The target is a galectin from teleost fish.

Target sequence: MCVSNRGSKIKNMFFLFEFTIMQAIVYPAGSHCPPHCPPLYPCRFSINVGHDSDNIALHFNPRFDENVIVCNSLSGGSWGEEYREGSLSFNRGEECKFYINFTMEYFFIKLPDGSTMSFPNRLGDIKYKFFEVHGDARIVGIKIK

Starting minibinder: DLDLSKYTDEELMAFVREKFIEQDQRLREIRENVPDGAEAARLKKATVKKEKRFMSPVYAEVDKIFEREQ

Modelled complex:
Amino acid sequence: MCVSNRGSKIKNMFFLFEFTIMQAIVYPAGSHCPPHCPPLYPCRFSINVGHDSDNIALHFNPRFDENVIVCNSLSGGSWGEEYREGSLSFNRGEECKFYINFTMEYFFIKLPDGSTMSFPNRLGDIKYKFFEVHGDARIVGIKIK
Amino acid sequence: DLDLSKYTDEELMAFVREKFIEQDQRLREIRENVPDGAEAARLKKATVKKEKRFMSPVYAEVDKIFEREQ
């Protein structure tokens, strides 16, 4: 049996303001699945930034089973249109360092290989208090400047 | 070429924030002045790509700032 459903939550601990930069160090676990587990499950985690669990401005979802990053937004419990970004440049079983900042218009993410990607700030707010990591990963460290 | 060795950590972070503000203003101008469609998407994508190219060495210094104990 292959089960991966552990994450870390940091709710209401701080406000993320536009133009500030958050360094998030995350450890994607689950580097090995048992032989009887479907090879594509459970190979995903997400970093979520928003107002609460029903209102997420950035759902940043690396999928190791699809070799893609999927981003979306959640507004009043309803998902928006998925945005898909190329192949993964980072691996499970190692610390992954992400830099995230945003403006009223866009989120910007610096990936562990130094490349960047962007996703529109569909909620359009200038501060968010909700941050969590879901799936087979944990928060190792958070710094904001 | 920008000589990053002359800045304090605080000055570099302020510079980075200033550049994001400038990019945000440009993206707003596109949204306000270019009808939604392929051209608007192209201009927004080009704006983000241009920032990546210009800011790449600056992000390397930002990485060092975060890695210093604070």

All structures and outcomes here are computed, so even a plausible effect on binding is a prediction and has not been measured.

Problem: What happens when the binder's valine 16 goes to arginine in helix 1, and phenylalanine 66 to proline in helix 2?

Solution: The variant ranks far worse than the starting design, which remains the parent sequence. Val16 only grazes target Ile21, but Phe66 lies against target Ile21, Gln23, Tyr99, Lys143 and Lys145, with a backbone hydrogen bond to Lys143. Proline removes the aromatic ring and tends to break helices, which may explain why the variant cannot be placed reliably, though Arg16 could contribute.

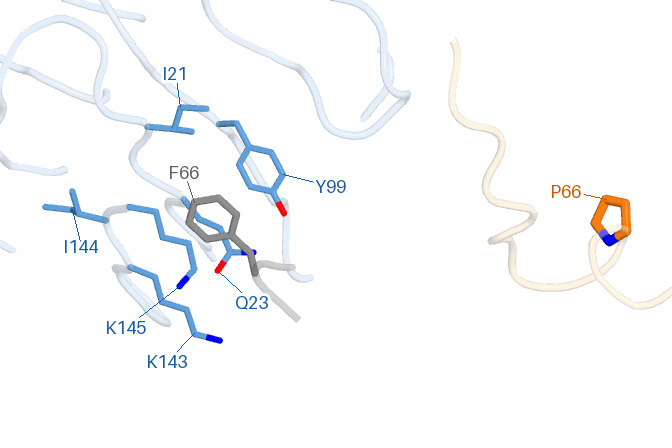
Phenylalanine 66 to proline, overlaid on the parent's pose near target Tyr99, Lys143 and Lys145, with the old side chain gray, the new one orange and target residues blue. Only one of the repeated predictions is pictured each time, with dashes for its possible hydrogen bonds; the text goes by what most predictions agree on, which may be fewer bonds.

Problem: How does the binder fare with isoleucine 21 to arginine, tyrosine 59 to phenylalanine, isoleucine 65 to arginine and phenylalanine 66 to tryptophan?

Solution: It scores below the parent sequence, and its position on the target is uncertain. In the parent, binder Ile21 touches target Phe19 and Ile65 touches target Lys145, so the arginines put charges where nonpolar contacts were. Their effect cannot be separated from that of the aromatic swaps.

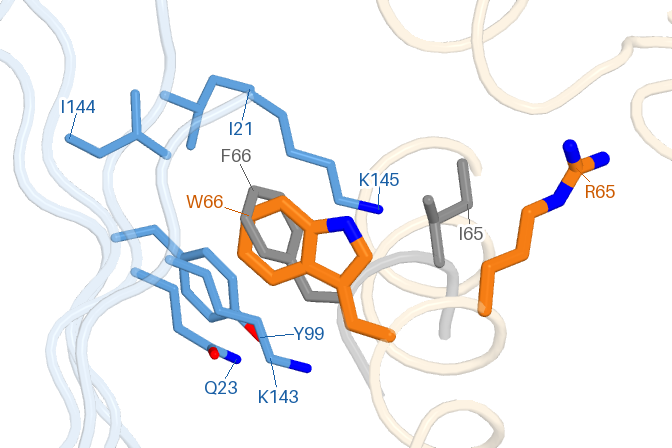
Phenylalanine 66 to tryptophan and isoleucine 65 to arginine, near target Tyr99, Lys143 and Lys145.

Problem: What does methionine 13 to glutamine do in helix 1?

Solution: Predicted affinity decreases. Met13 rests against target Ile21 and Lys145, whereas the glutamine variant has no dependable placement. The side chains are similar in length, so a polar amide probably suits this nonpolar contact poorly.

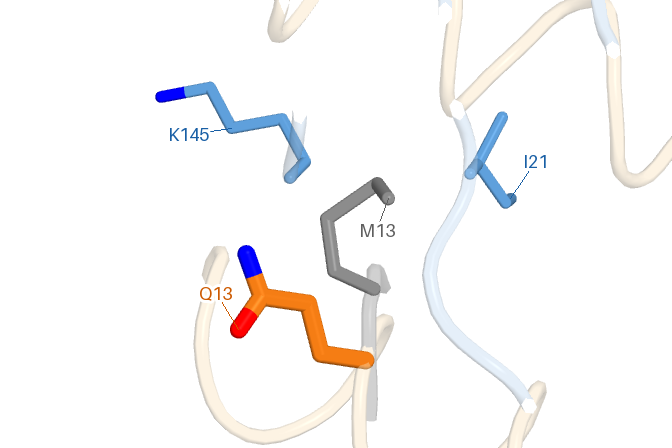
Methionine 13 to glutamine, beside target Ile21 and Lys145.

Problem: What follows from lysine 52 to glutamate, tyrosine 59 to phenylalanine, valine 62 to isoleucine and phenylalanine 66 to tryptophan, all in helix 2?

Solution: This variant ranks far better and becomes the parent sequence. Lys52, Tyr59 and Val62 hardly reach the target, but their replacements all engage it. Glu52 meets target Ser115 and Thr116, hydrogen bonding to the Thr116 backbone. Phe59 settles against target Ile21, Tyr99 and Lys110, and Ile62 reaches Lys145. Trp66 keeps much of the old ring's site and adds target Ile144, without the backbone bond to Lys143.

Closer packing along the target's strands plausibly outweighs the lost salt bridge from binder Asp63 to target Lys97. No mutation earns the credit alone, but Phe59 and Trp66 are evidently tolerated, which casts suspicion on the arginines that accompanied them earlier.

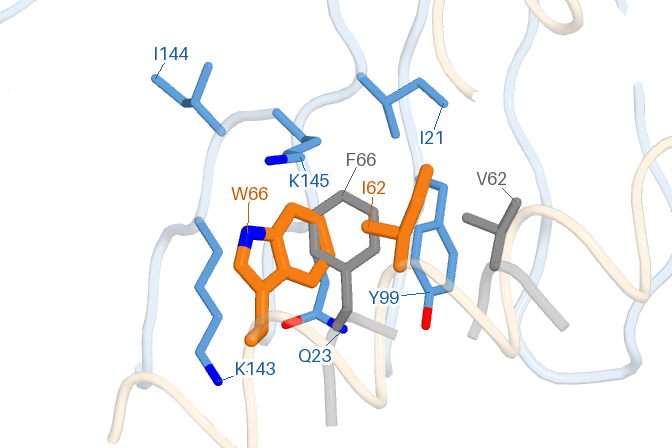
Phenylalanine 66 to tryptophan and valine 62 to isoleucine, near target Ile21, Tyr99, Ile144 and Lys145.

Problem: What about the binder's isoleucine 21 to valine, aspartate 24 to asparagine, leucine 27 to valine and isoleucine 65 to methionine?

Solution: Predicted affinity decreases sharply. The binder shifts, and Val21 no longer reaches target Phe19. Asn24 trades the aspartate's hydrogen bond to target Thr103 for one to the Met104 backbone. Val27 leaves target Tyr106 and Phe108 for Met104 and Glu105, while Met65 stays against Lys145. Shorter nonpolar side chains and altered hydrogen bonding may together unseat helix 1.

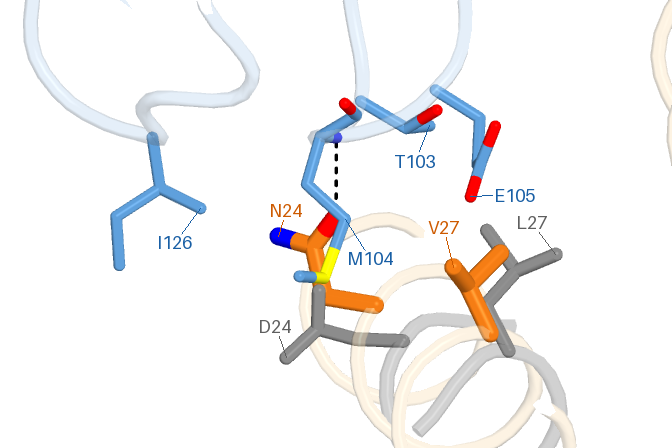
Aspartate 24 to asparagine and leucine 27 to valine, with the old binder overlaid on the new pose near target Thr103, Met104 and Glu105.

Problem: How do phenylalanine 20 to tyrosine in helix 1 and glutamate 52 to proline in helix 2 change the binder?

Solution: It is expected to be a weaker binder. Tyr20 keeps target Asn101 but exchanges Phe19 for Phe108. Pro52 loses the glutamate's contacts, including the hydrogen bond to target Thr116, and binder Ile62 and Ile65 leave target Lys145. A proline distorting helix 2 is a reasonable but unproven explanation.

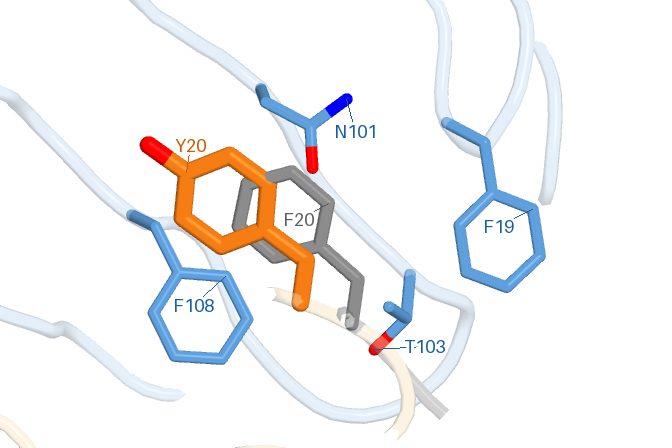
Phenylalanine 20 to tyrosine, near target Phe19, Asn101 and Phe108.

Problem: What is the effect of leucine 27 to tyrosine in helix 1?

Solution: The variant scores far below the parent sequence. Leu27 fits against target Tyr106 and Phe108, but with tyrosine no clear binding arrangement emerges. The longer, rigid side chain is probably too bulky here.

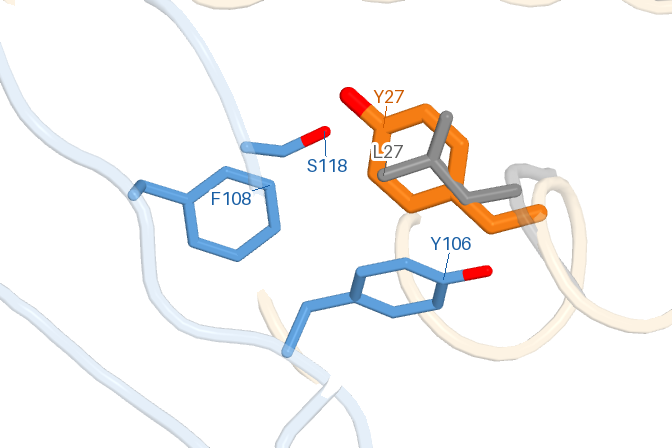
Leucine 27 to tyrosine, beside target Tyr106 and Phe108.

Problem: And aspartate 24 to phenylalanine, one helical turn away?

Solution: It ranks far worse. Asp24 hydrogen bonds to target Thr103 and touches Glu105 in the same loop. Phenylalanine adds bulk and cannot make that bond, which likely explains why this variant cannot be positioned with confidence.

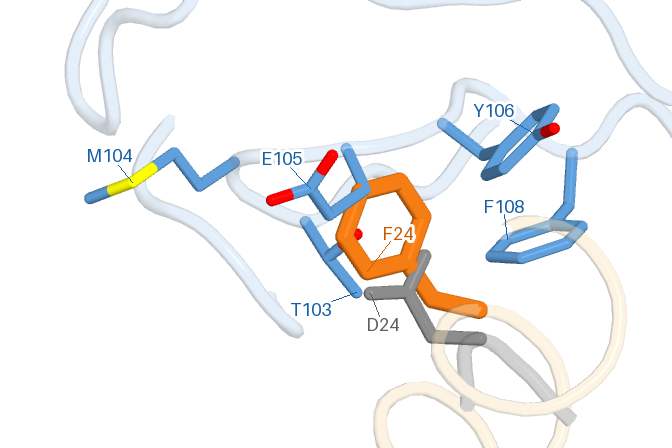
Aspartate 24 to phenylalanine, overlaid on the parent's pose near target Thr103, Met104 and Glu105.

Problem: How does the binder respond to phenylalanine 20 to methionine, glutamine 23 to glutamate, isoleucine 65 to glutamate and glutamine 70 to arginine?

Solution: Predicted affinity decreases greatly, and the modelled complex is unreliable. In the parent, Phe20 touches target Phe19 and Asn101, Gln23 touches Phe108, Ile65 touches Lys145, and Gln70 just brushes Lys143. A charge at binder position 23, against an aromatic ring, may be costly, but any of the mutations could contribute.

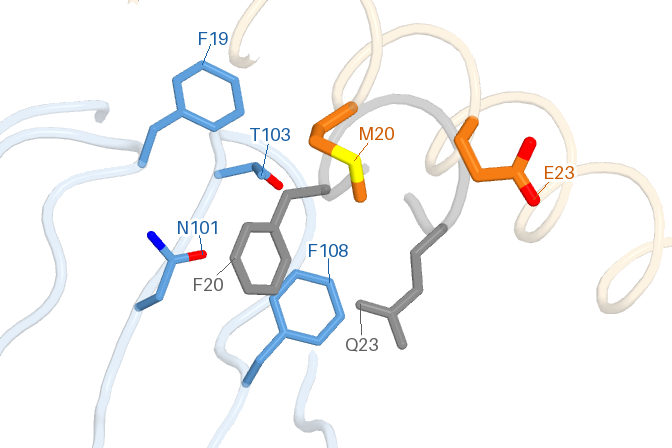
Phenylalanine 20 to methionine and glutamine 23 to glutamate, overlaid on the parent's pose near target Phe19, Asn101 and Phe108.

Problem: What comes of arginine 17 to lysine with arginine 28 to asparagine, both in helix 1?

Solution: A much weaker binder is expected, with no well-defined placement. Arg17 lies against target Phe19, and Arg28 forms a salt bridge with target Glu105. Lysine keeps the charge but lacks arginine's flat guanidinium group, while asparagine cannot form a salt bridge. Either loss could matter.

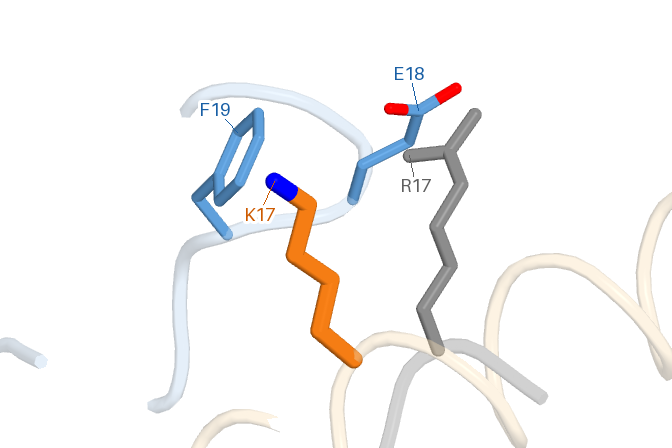
Arginine 17 to lysine, near target Glu18 and Phe19.

Problem: What does glutamine 23 to phenylalanine do in helix 1?

Solution: The variant scores above the parent sequence and replaces it. Gln23 touches target Phe108, whereas Phe23 meets both Phe108 and Tyr106, so a ring appears to suit this aromatic patch better than an amide. Nearby, binder Lys44 gains target Tyr106, and Leu27 moves from Phe108 toward Glu105.

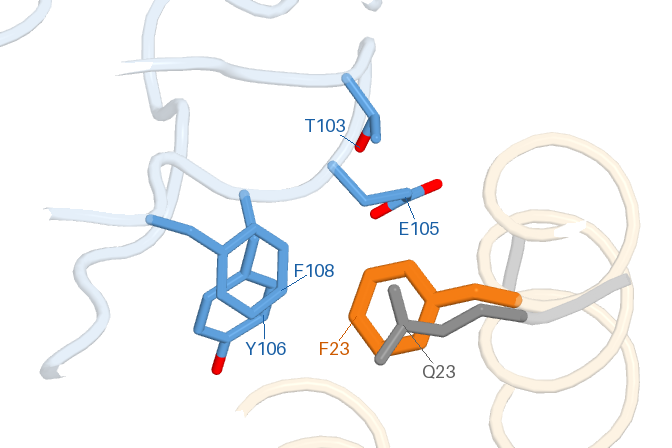
Glutamine 23 to phenylalanine, with the old binder overlaid on the new pose near target Tyr106 and Phe108.

Problem: How does isoleucine 65 to arginine fare on its own in helix 2?

Solution: Predicted affinity is essentially unchanged, and the parent sequence stays. Ile65 now only skims target Lys145, and Arg65 makes no lasting contact, so there seems little to lose. This hints that Arg21 was the more troublesome of the earlier pair, although the parent has since changed.

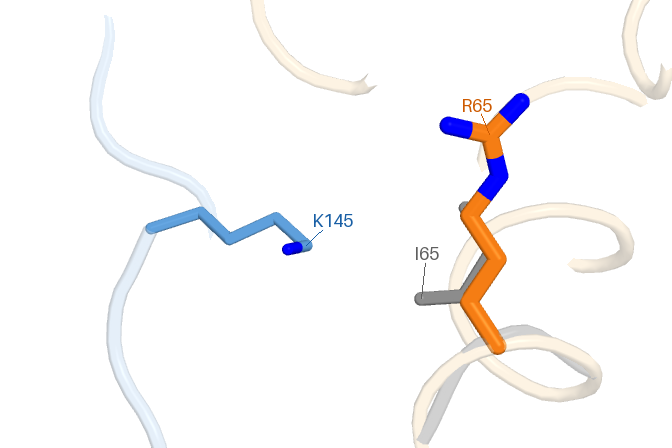
Isoleucine 65 to arginine, near target Lys145.

Problem: What if the binder takes phenylalanine 23 to glutamine, arginine 28 to glutamine, glutamate 51 to aspartate and isoleucine 62 to phenylalanine?

Solution: It ranks far worse, and its docking is uncertain. Gln23 undoes the aromatic gain, Asp51 shortens a side chain touching target Phe108, and Phe62 may crowd target Ile21 and Lys145, where isoleucine fits. Arg28 has only glancing contacts to give up in this parent. The individual effects remain unresolved.

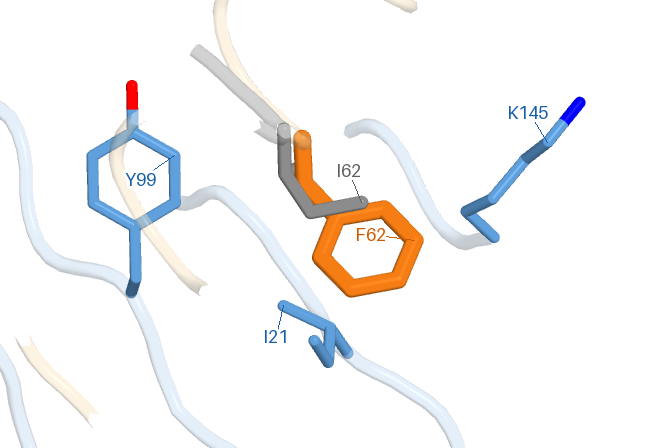
Isoleucine 62 to phenylalanine, near target Ile21, Tyr99 and Lys145.

Problem: What results from phenylalanine 20 to serine in helix 1, with aspartate 36 to serine in the binder's loop?

Solution: Predicted affinity increases greatly, and this becomes the parent sequence. Phe20 touches target Phe19, Asn101, Thr103 and Phe108, yet Ser20 keeps only Thr103, and neither residue at position 36 has a steady target contact. Meanwhile binder Met55 gains target Asn101 and Ile62 gains Tyr99. Removing the ring may let helix 2 settle closer, but the contacts do not fully explain the gain, and Ser36 may share in it.

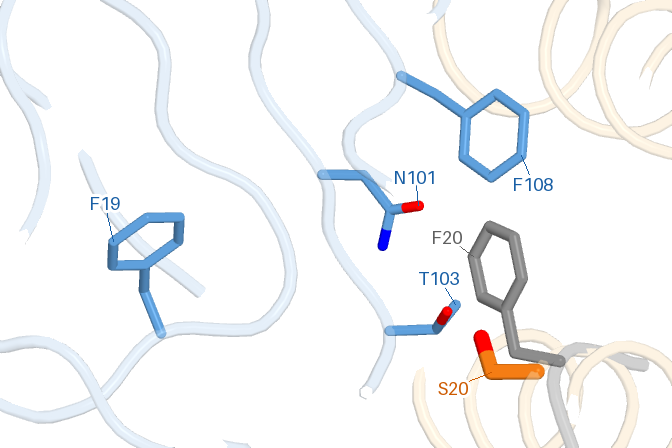
Phenylalanine 20 to serine, near target Phe19, Asn101, Thr103 and Phe108.

Problem: What does glutamate 67 to glutamine do in helix 2?

Solution: It ranks about level with the parent sequence, which stays. Glu67 forms a salt bridge with target Lys97, which neutral Gln67 scarcely touches. The bridge seems to contribute little, perhaps because water competes for it.

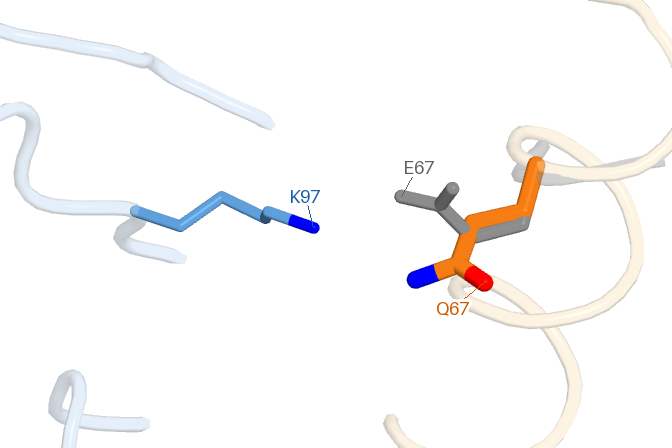
Glutamate 67 to glutamine, beside target Lys97.

Problem: How about glutamate 51 to methionine with isoleucine 62 to valine, both in helix 2?

Solution: The variant scores about the same and is not carried forward. Met51 touches target Phe108 as the glutamate does, and Val62 keeps target Ile21 and Lys145 while losing Tyr99. Both positions seem to allow some latitude, unless opposing effects cancel.

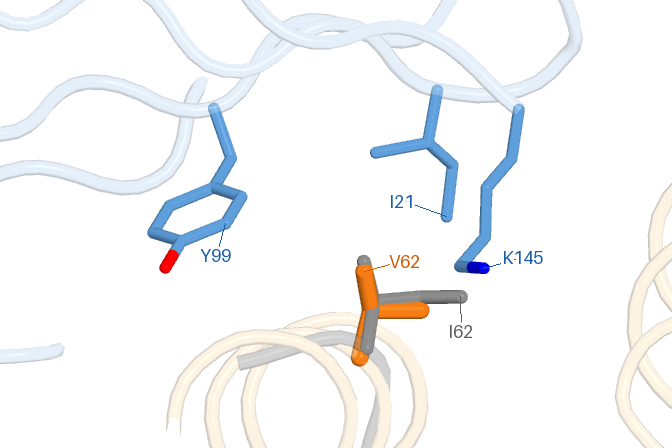
Isoleucine 62 to valine, near target Ile21, Tyr99 and Lys145.

Problem: What happens with glutamate 67 to tyrosine in helix 2?

Solution: Predicted affinity again holds steady, leaving the parent sequence in place. Tyr67 gives up the salt bridge to target Lys97 and finds no stable partner, further suggesting that this bridge is dispensable.

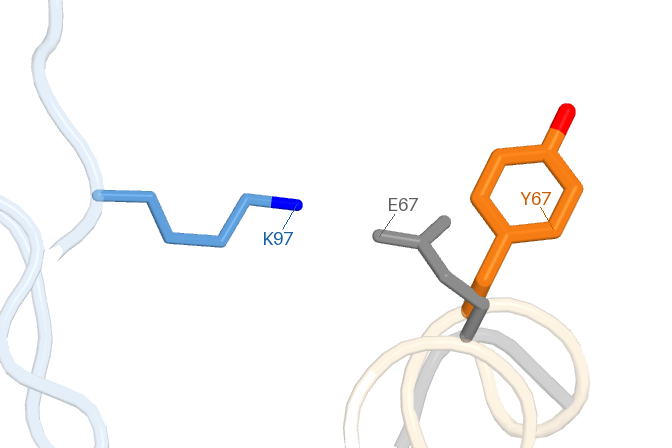
Glutamate 67 to tyrosine, near target Lys97.

The best design carries Ser20, Phe23, Ser36, Glu52, Phe59, Ile62 and Trp66. It ranks far better than the start, and its interface is predicted with confidence.

Final sequence: DLDLSKYTDEELMAFVREKSIEFDQRLREIRENVPSGAEAARLKKATVKKEERFMSPVFAEIDKIWEREQ

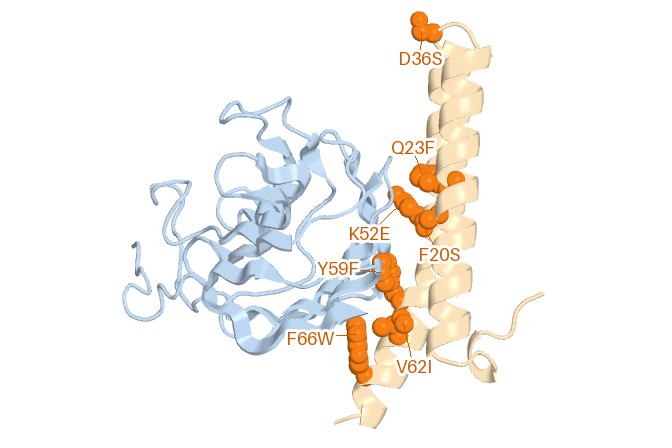
The final complex, with the target pale blue, the binder pale orange and side chains that differ from the start as orange spheres.

For this galectin, the predictions favor nonpolar coverage of two patches on the target's strands. At target Tyr106 and Phe108, they favor an aromatic ring at binder position 23, with leucine at 27 beside Tyr106. Across target Ile21, Tyr99 and the stretch from Lys143 to Lys145, they favor methionine at binder position 13, a branched aliphatic residue at 62 and aromatic rings at 59 and 66, though the helix 2 choices succeed as a group.

Polar contacts flank these patches. Binder Asp24 hydrogen bonds to the target loop from Thr103 to Glu105, Arg31 pairs with target Glu105, and Glu52 lies along target Thr116 to Ser118, hydrogen bonding to the serine. A small residue at binder position 20 appears helpful, although it is tested only alongside Ser36, and positions 65 and 67 are tolerant.

The predictions disfavor glutamine at binder position 13, phenylalanine at 24 and tyrosine at 27. With less certainty, since these come in combinations, they also argue against proline in helix 2, charges at 21 or 23, and replacing Arg17 and Arg28 together.